# Fitting a nanobody to a PaaI family thioesterase

A binder for this site on a PaaI family thioesterase had to cover nonpolar helical side chains while accommodating the charged groups and exposed backbone beside them. Burying hydrocarbon is generally favorable, but a polar group stripped of water needs a new partner. Effects on binding were assessed from computed structures of the complex, so neither structures nor outcomes were measured.

Target sequence: MRIQPNGKTTARVRIVPERKHSNLADNVHGGISLAFADIALFAAARTLGIAMGPRTVTVDLSMQFVGAGRLDEPLDAEVEIVRDTKHLVFLRGRLVQAPAEAGSDSPHIVASFSGMLKKGG

Starting nanobody: QVQLVESGGGLVQAGGSLRLSCAASGNLLWMQVWGWYRQTPGSQRELVATIFGVKGFDAGNTNYVDSVKGRFTISGDNAKNTVYLQMSSLKPEDTAVYYCNLNQRRPFGREPDDYWGQGTQVTVSS

Predicted starting complex, target first:
């Protein structure tokens, strides 16, 4: 897993999904996409220097399953801090892969999501 | 449930090196933030370094307090449920009790578990 800032309020988190993360159609399972987004909310906030305590929790995660995720290729969570407040962090993002079609500049969109972290501790 | 055991502390001359280890016994959960903290008498514990980990993936990003950047390196070994703090170019100001911390996040909004070791003394003589 690689995590890097992509701007003052944006970060990119990367994994490579494997066969054990697949569904019956040999694609990334939707449950794995949700789990990865949950990780990515916290990882992005942490990388971007958001002050959070040891009891910080995800209190909202909503995902739209847009396209099939490909196995054995990098999967990126592009995460943006929408707002950082005293008690809450508001985030949004996308799960993306390299374009499926040669010559396309548009990423392959696997999912879109929004989430919220409650700061604690 | 989880117990943390620090080791590797001791007495070292300024400019020297030490490697601290923190081994976890018990089941590690979904997502972990490991940390090294240090404390001198009469002060609050201060963060030294953290490393982010997810079960089934390589260790994630690291973070350091400015005073140790370039001198200390935090790393992990998932096979041994262990994290390390490699301390180099040690200064008398690094003298403290060093504590290992493990914050285990649970998926889907469940409350994290937070564990602390008992500490290991690092003394840097001039």
């Amino acid at each position: 897993m690689r995590i890097q800032p992509n701007g003052k309020t944006t970060a990119r988190v990367r994994i490579v999904p494997e066969r054990k993360h697949s569904n019956l159609a040999d694609n990334v399972h939707g449950g794995i996409s949700l789990a990865f987004a949950d990780i990515a909310l916290f990882a992005a906030a942490r990388t971007l220097g958001i002050a959070m305590g040891p009891r910080t929790v995800t209190v909202d995660l909503s995902m739209q399953f847009v396209g099939a995720g490909r196995l054995d290729e990098p999967l990126d969570a592009e995460v943006e801090i929408v707002r950082d407040t005293k008690h809450l962090v508001f985030l949004r993002g996308r799960l993306v892969q390299a374009p499926a079609e040669a010559g396309s500049d548009s990423p392959h969109i696997v999912a879109s999501f929004s989430g919220m972290l409650k700061k604690g501790g | 449930q989880v117990q943390l055991v620090e080791s590797g502390g001791g007495l070292v001359q300024a400019g020297g090196s030490l490697r601290l280890s923190c081994a976890a016994s018990g089941n590690l959960l979904w997502m972990q933030v490991w940390g090294w903290y240090r404390q001198t008498p009469g002060s609050q514990r201060e963060l030294v370094a953290t490393i982010f980990g997810v079960k089934g993936f390589d260790a994630g990003n690291t973070n350091y307090v400015d005073s140790v950047k370039g001198r200390f390196t935090i790393s992990g070994d998932n096979a041994k449920n262990t994290v390390y703090l490699q301390m180099s170019s040690l200064k008398p100001e690094d003298t403290a009790v060093y504590y290992c911390n493990l914050n285990q996040r649970r998926p889907f909004g469940r409350e994290p578990d937070d564990y602390w070791g008992q500490g290991t003394q690092v003394t840097v003589s001039s």

Residues are numbered sequentially along each chain, without an antibody numbering scheme.

In the starting model, all three of the nanobody's binding loops (CDRs) met the target. CDR1 lay against target Ala35, Ile39 and Phe42, CDR2 reached the same helix and the target's N terminus, and CDR3 extended from target Leu34 and Asp38 to the segment from Pro54 to Val57. This nanobody served as the first working design.

## V33Y

The V33Y mutant looked, in prediction, like a far worse binder than the working design. Val33 in CDR1 had rested against target Phe42, whereas the mutant could not be placed reliably on the target. A phenol ring may have been too bulky for the space that held valine.

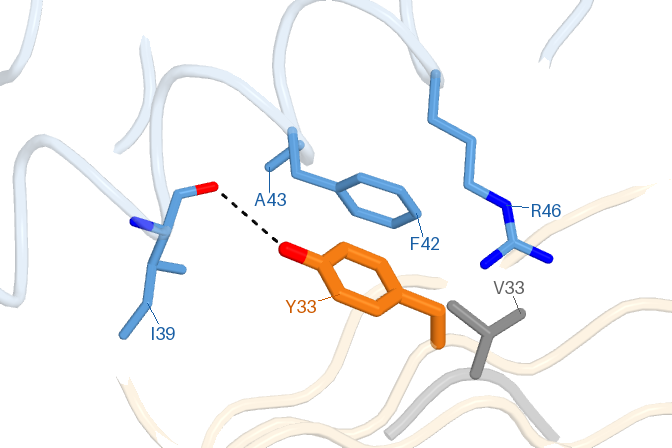
V33Y is shown near target Ile39, Phe42, Ala43 and Arg46, with the old side chain gray, the new one orange and target residues blue. These views use one predicted model apiece and draw its polar contacts as dashes; the text goes by what most predictions agree on, which may be fewer bonds.

## R105V+F108D+P112V

In simulations of the complex, R105V+F108D+P112V was predicted to bind far less favorably than the working design. In CDR3, Arg105 had touched target Phe42 and hydrogen-bonded to the Thr56 backbone, Phe108 had met target Leu34 and Asp38, and Pro112 had lain against target Arg55 and Val57. No dependable binding geometry emerged, and the loss could not be assigned to any one mutation.

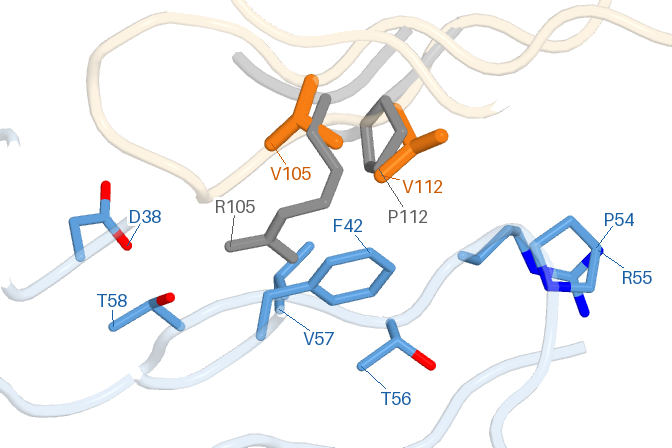
P112V and R105V are shown with target Asp38, Phe42 and Pro54 through Thr58.

## M31Y+K55Q+D58S

Predicted binding improved with M31Y+K55Q+D58S, and this mutant became the working design. In CDR1, Met31 had contacted only target Ile39, while Tyr31 also covered Phe42 and Ala43. In CDR2, Lys55 had lacked a steady partner and Asp58 had grazed target Met1; their replacements only brushed the target's N terminus.

The nanobody also shifted, bringing its Trp30 against target Ile15, His21 and Phe36. Binder Val33 and Phe52 left target Phe42, and binder Thr50 lost its hydrogen bond to target Arg46. Broader aromatic coverage of nonpolar surface was a plausible source of the gain, although the mutations were not tested separately.

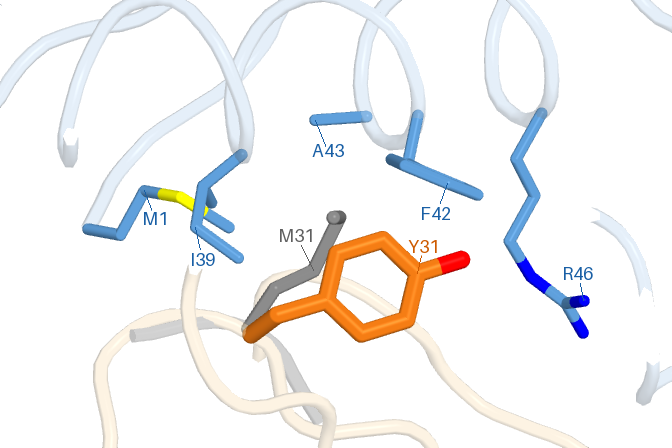
M31Y is shown with target Met1, Ile39, Phe42, Ala43 and Arg46.

## F108G

The F108G mutant was expected to bind more weakly than the working design. In CDR3, Phe108 had pressed against target Leu34, Asp38 and Leu61 while its backbone hydrogen-bonded to Asp38. Glycine retained that bond, which requires no side chain, but lost the packing. A new contact between binder Arg110 and target Val57 apparently did not compensate.

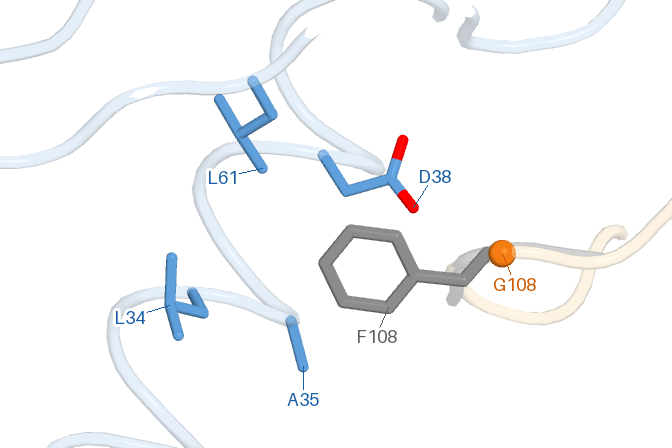
F108G is shown with target Leu34, Ala35, Asp38 and Leu61.

## G56N+P107L+F108Y

Built from the working design, G56N+P107L+F108Y was predicted to be much the weaker binder. In CDR2, Asn56 lost glycine's faint contact with target Arg2. In CDR3, Leu107 kept proline's contacts with target Ala35 and Ile39 and added Asp38, but Tyr108 retained only its backbone bond to Asp38.

The nanobody shifted, gaining contacts through Val54 and Gln55 while losing some through Trp30 and Phe52. The added hydroxyl may have suited the target's leucines poorly, or removing proline may have loosened the loop; the combination left the cause open.

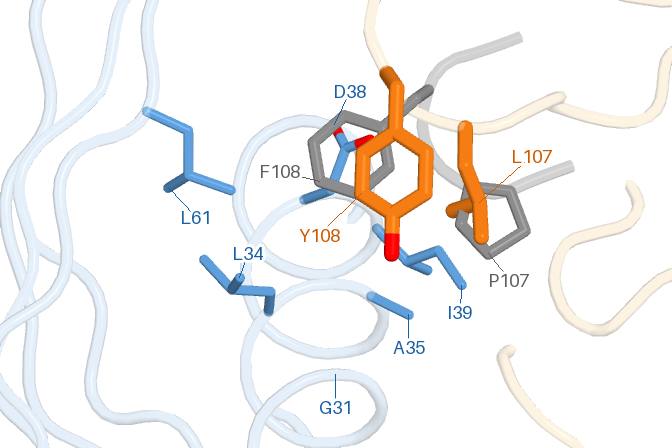
F108Y and P107L are shown with target Gly31, Leu34, Ala35, Asp38, Ile39 and Leu61.

## F108L

The modelled F108L mutant looked like a worse binder than the working design. Leu108 still touched target Asp38 and kept the backbone hydrogen bond, but missed Leu34 and Leu61. Binder Trp30 also parted from target His21. Nonpolar character alone seemed insufficient here, perhaps because leucine lacks the reach and flat face of a phenyl ring.

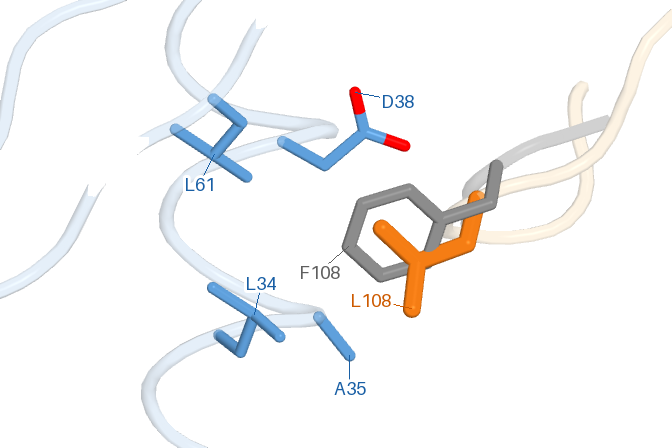
F108L is shown with target Leu34, Ala35, Asp38 and Leu61.

## R105S

In simulations, R105S was computed to bind far less favorably than the working design. Arg105 in CDR3 had lain along target Ile39 and Phe42 and hydrogen-bonded to the backbone of Pro54 and Thr56. With serine, no trustworthy arrangement was found. Arginine combines a long hydrocarbon stem with a tip that donates hydrogen bonds, and serine was probably too short to fill either role.

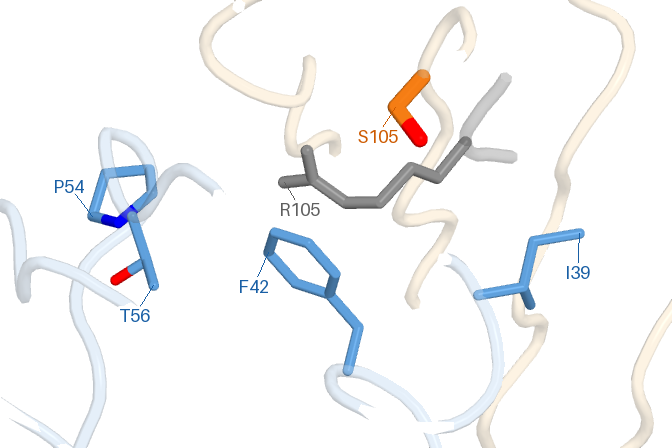
R105S is shown with target Ile39, Phe42, Pro54 and Thr56.

## T50V+Q55Y+R106K

Computed binding worsened sharply with T50V+Q55Y+R106K. In the working design's CDR2, Thr50 had no stable contact and Gln55 only skimmed target Met1 and Arg2. Arg106 in CDR3 lightly touched target Asp38 and Ile39. The mutant's position on the target was uncertain, and these marginal contacts did not explain so large a loss.

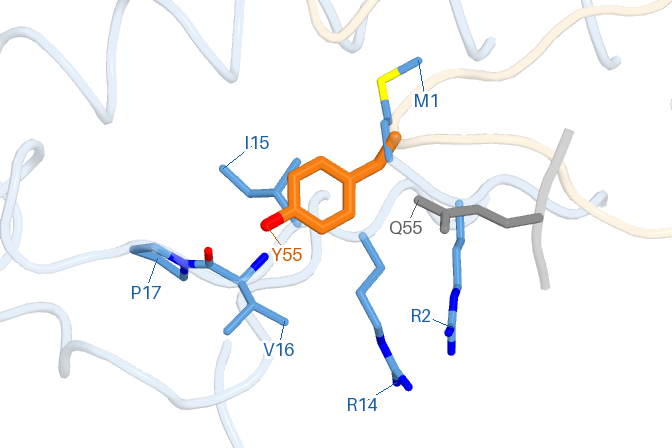
Q55Y is shown with target Met1, Arg2 and Arg14 through Pro17.

## S58T+R105L+F108M

The S58T+R105L+F108M mutant was expected to bind much more weakly than the working design, and it gave no reliable complex. Ser58 in CDR2 had merely grazed target Ile3, but both CDR3 residues had been closely engaged. Leucine cannot reproduce arginine's side-chain hydrogen bonds to the target backbone, and methionine lacks the ring that met target Leu34 and Leu61. Either change could have contributed.

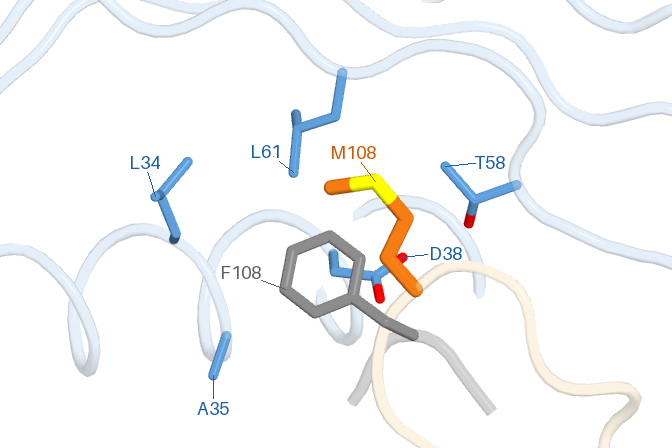
F108M is shown with target Leu34, Ala35, Asp38, Thr58 and Leu61.

## F108D

Introduced alone into the working design, F108D gave a far weaker predicted binder. No convincing placement was found, so new contacts could not be read. Aspartate would put a negative charge beside target Asp38, Leu34 and Leu61, where the ring had rested. Repulsion and the cost of burying charge may explain why it fared worse than glycine.

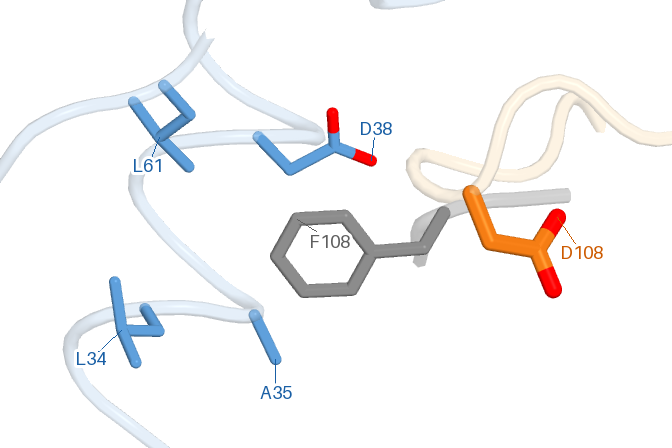
F108D is shown with target Leu34, Ala35, Asp38 and Leu61.

## W30Y

The W30Y mutant appeared in prediction to be a poorer binder than the working design. Trp30 in CDR1 had nestled among target Met1, Ile15, His21, Ile32, Ala35, Phe36 and Ile39. Tyr30 reached only Met1, with which binder Phe52 lost contact. The smaller, more polar phenol apparently could not fill this largely nonpolar recess as the indole had.

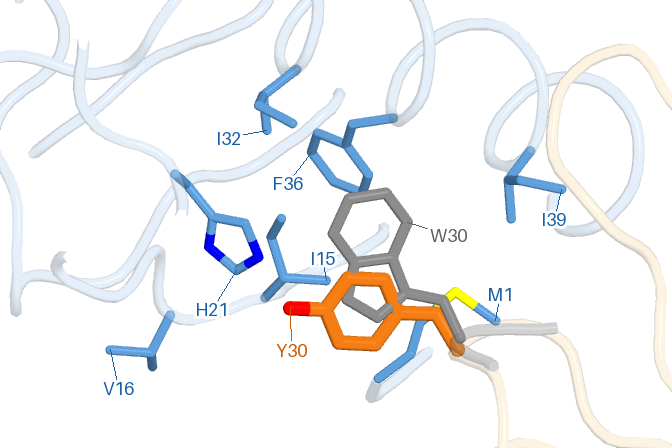
W30Y is shown with target Met1, Ile15, Val16, His21, Ile32, Phe36 and Ile39.

## W30V+F52L+G56Y

In the simulated complex, W30V+F52L+G56Y was predicted to bind less favorably than the working design. Val30 gave up tryptophan's packing and scarcely reached target Met1. In CDR2, Leu52 kept target Arg46 but lost Met1, Ile3 and Ala43, while Tyr56 picked up Met1 and Ile3.

Hydrogen bonds returned from binder Thr50 to target Arg46, and from framework Asn61 to target Arg46 and Thr47. These gains seemed not to repay the lost aromatic packing, though each mutation's share was unknown.

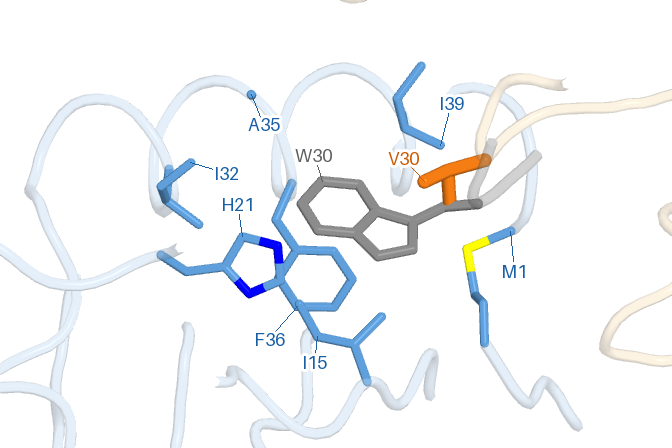
W30V is shown with target Met1, Ile15, His21, Ile32, Ala35, Phe36 and Ile39.

## Y31L

Predicted binding with Y31L fell far below that of the working design. Like the original methionine, Leu31 in CDR1 touched only target Ile39, losing Phe42 and Ala43. The nanobody moved, separating its Trp30 from target His21 and its Arg105 from target Ile39, although its Thr50 bonded to target Arg46. This suggested that the tyrosine both covered the helix and helped seat the binder.

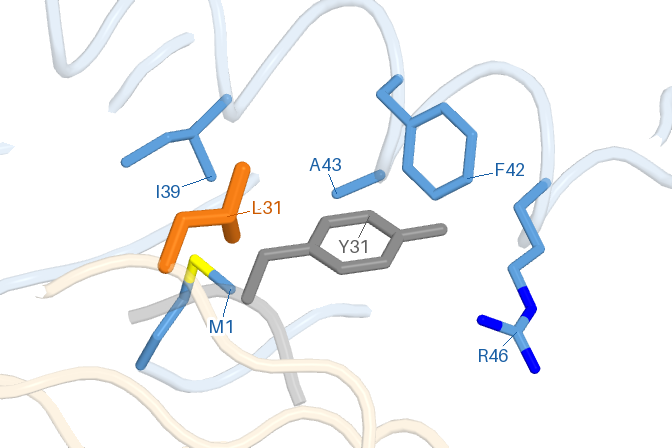
Y31L is shown with target Met1, Ile39, Phe42, Ala43 and Arg46.

## Y31I

Compared with the working design, Y31I was expected to bind far more weakly. Its orientation on the target could not be established. Isoleucine branches close to the backbone and presumably could not span target Ile39, Phe42 and Ala43 as the flat tyrosine ring had.

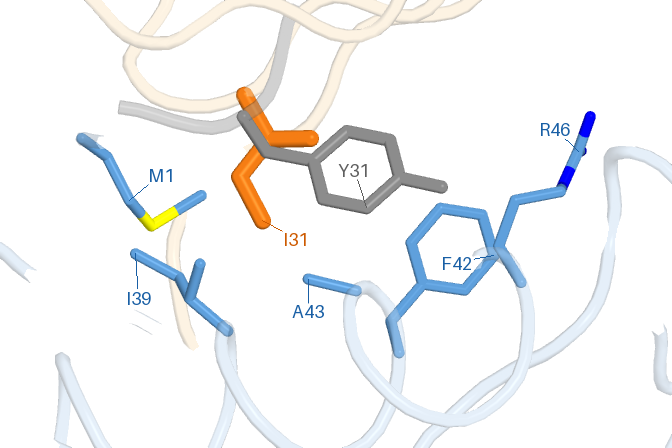
Y31I is shown with target Met1, Ile39, Phe42, Ala43 and Arg46.

## G56D

Built from the working design, G56D was predicted to be the stronger binder and was carried forward. Gly56 in CDR2 had brushed target Arg2, and Asp56 had no persistent target partner, so direct contacts did not explain the gain. Longer-range attraction to the target's arginines or a less flexible loop were possibilities only.

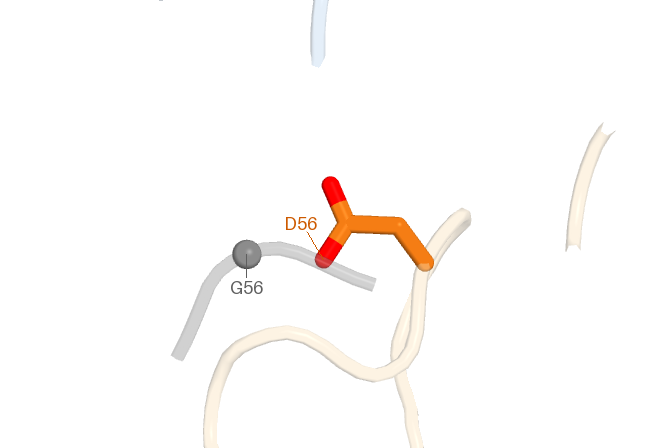
G56D is shown with no target residue close enough to be drawn.

## The resulting design

The best design overall carried M31Y+K55Q+G56D+D58S. It was predicted to bind far better than the starting nanobody, with moderate confidence in the modelled interface.

Final sequence: QVQLVESGGGLVQAGGSLRLSCAASGNLLWYQVWGWYRQTPGSQRELVATIFGVQDFSAGNTNYVDSVKGRFTISGDNAKNTVYLQMSSLKPEDTAVYYCNLNQRRPFGREPDDYWGQGTQVTVSS

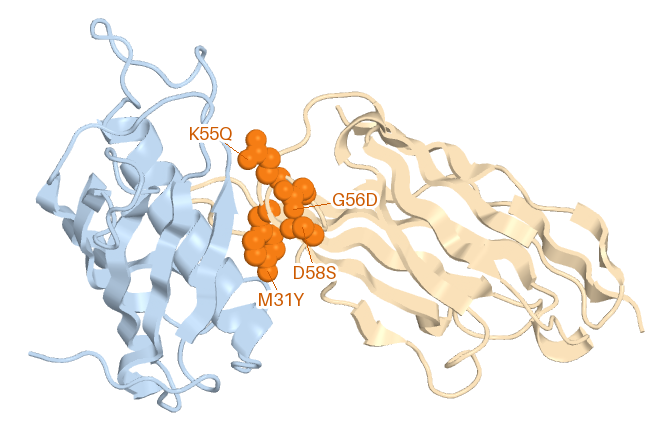
The whole final complex is shown with the target pale blue, the binder pale orange and the side chains that differ from the start as orange spheres.

## What the target wanted

The predictions favored aromatic side chains fitted to the target's nonpolar surface: binder Trp30 among target Ile15, His21, Ile32 and Phe36; binder Tyr31 across target Ile39, Phe42 and Ala43; and binder Phe108 against target Leu34 and Leu61, with its backbone bonded to Asp38. They also favored a long hydrogen-bond donor, binder Arg105, reaching the target backbone at Pro54 and Thr56. At peripheral binder position 56, aspartate was preferred to glycine for uncertain reasons.

On the binder, the predictions argued against shrinking Trp30 or Arg105, making Tyr31 aliphatic, and replacing Phe108 with a smaller or, especially, an acidic residue. Tyrosine at position 33 was also disfavored in the starting design. Nonpolar character alone appeared insufficient: shape and reach seemed to matter as well.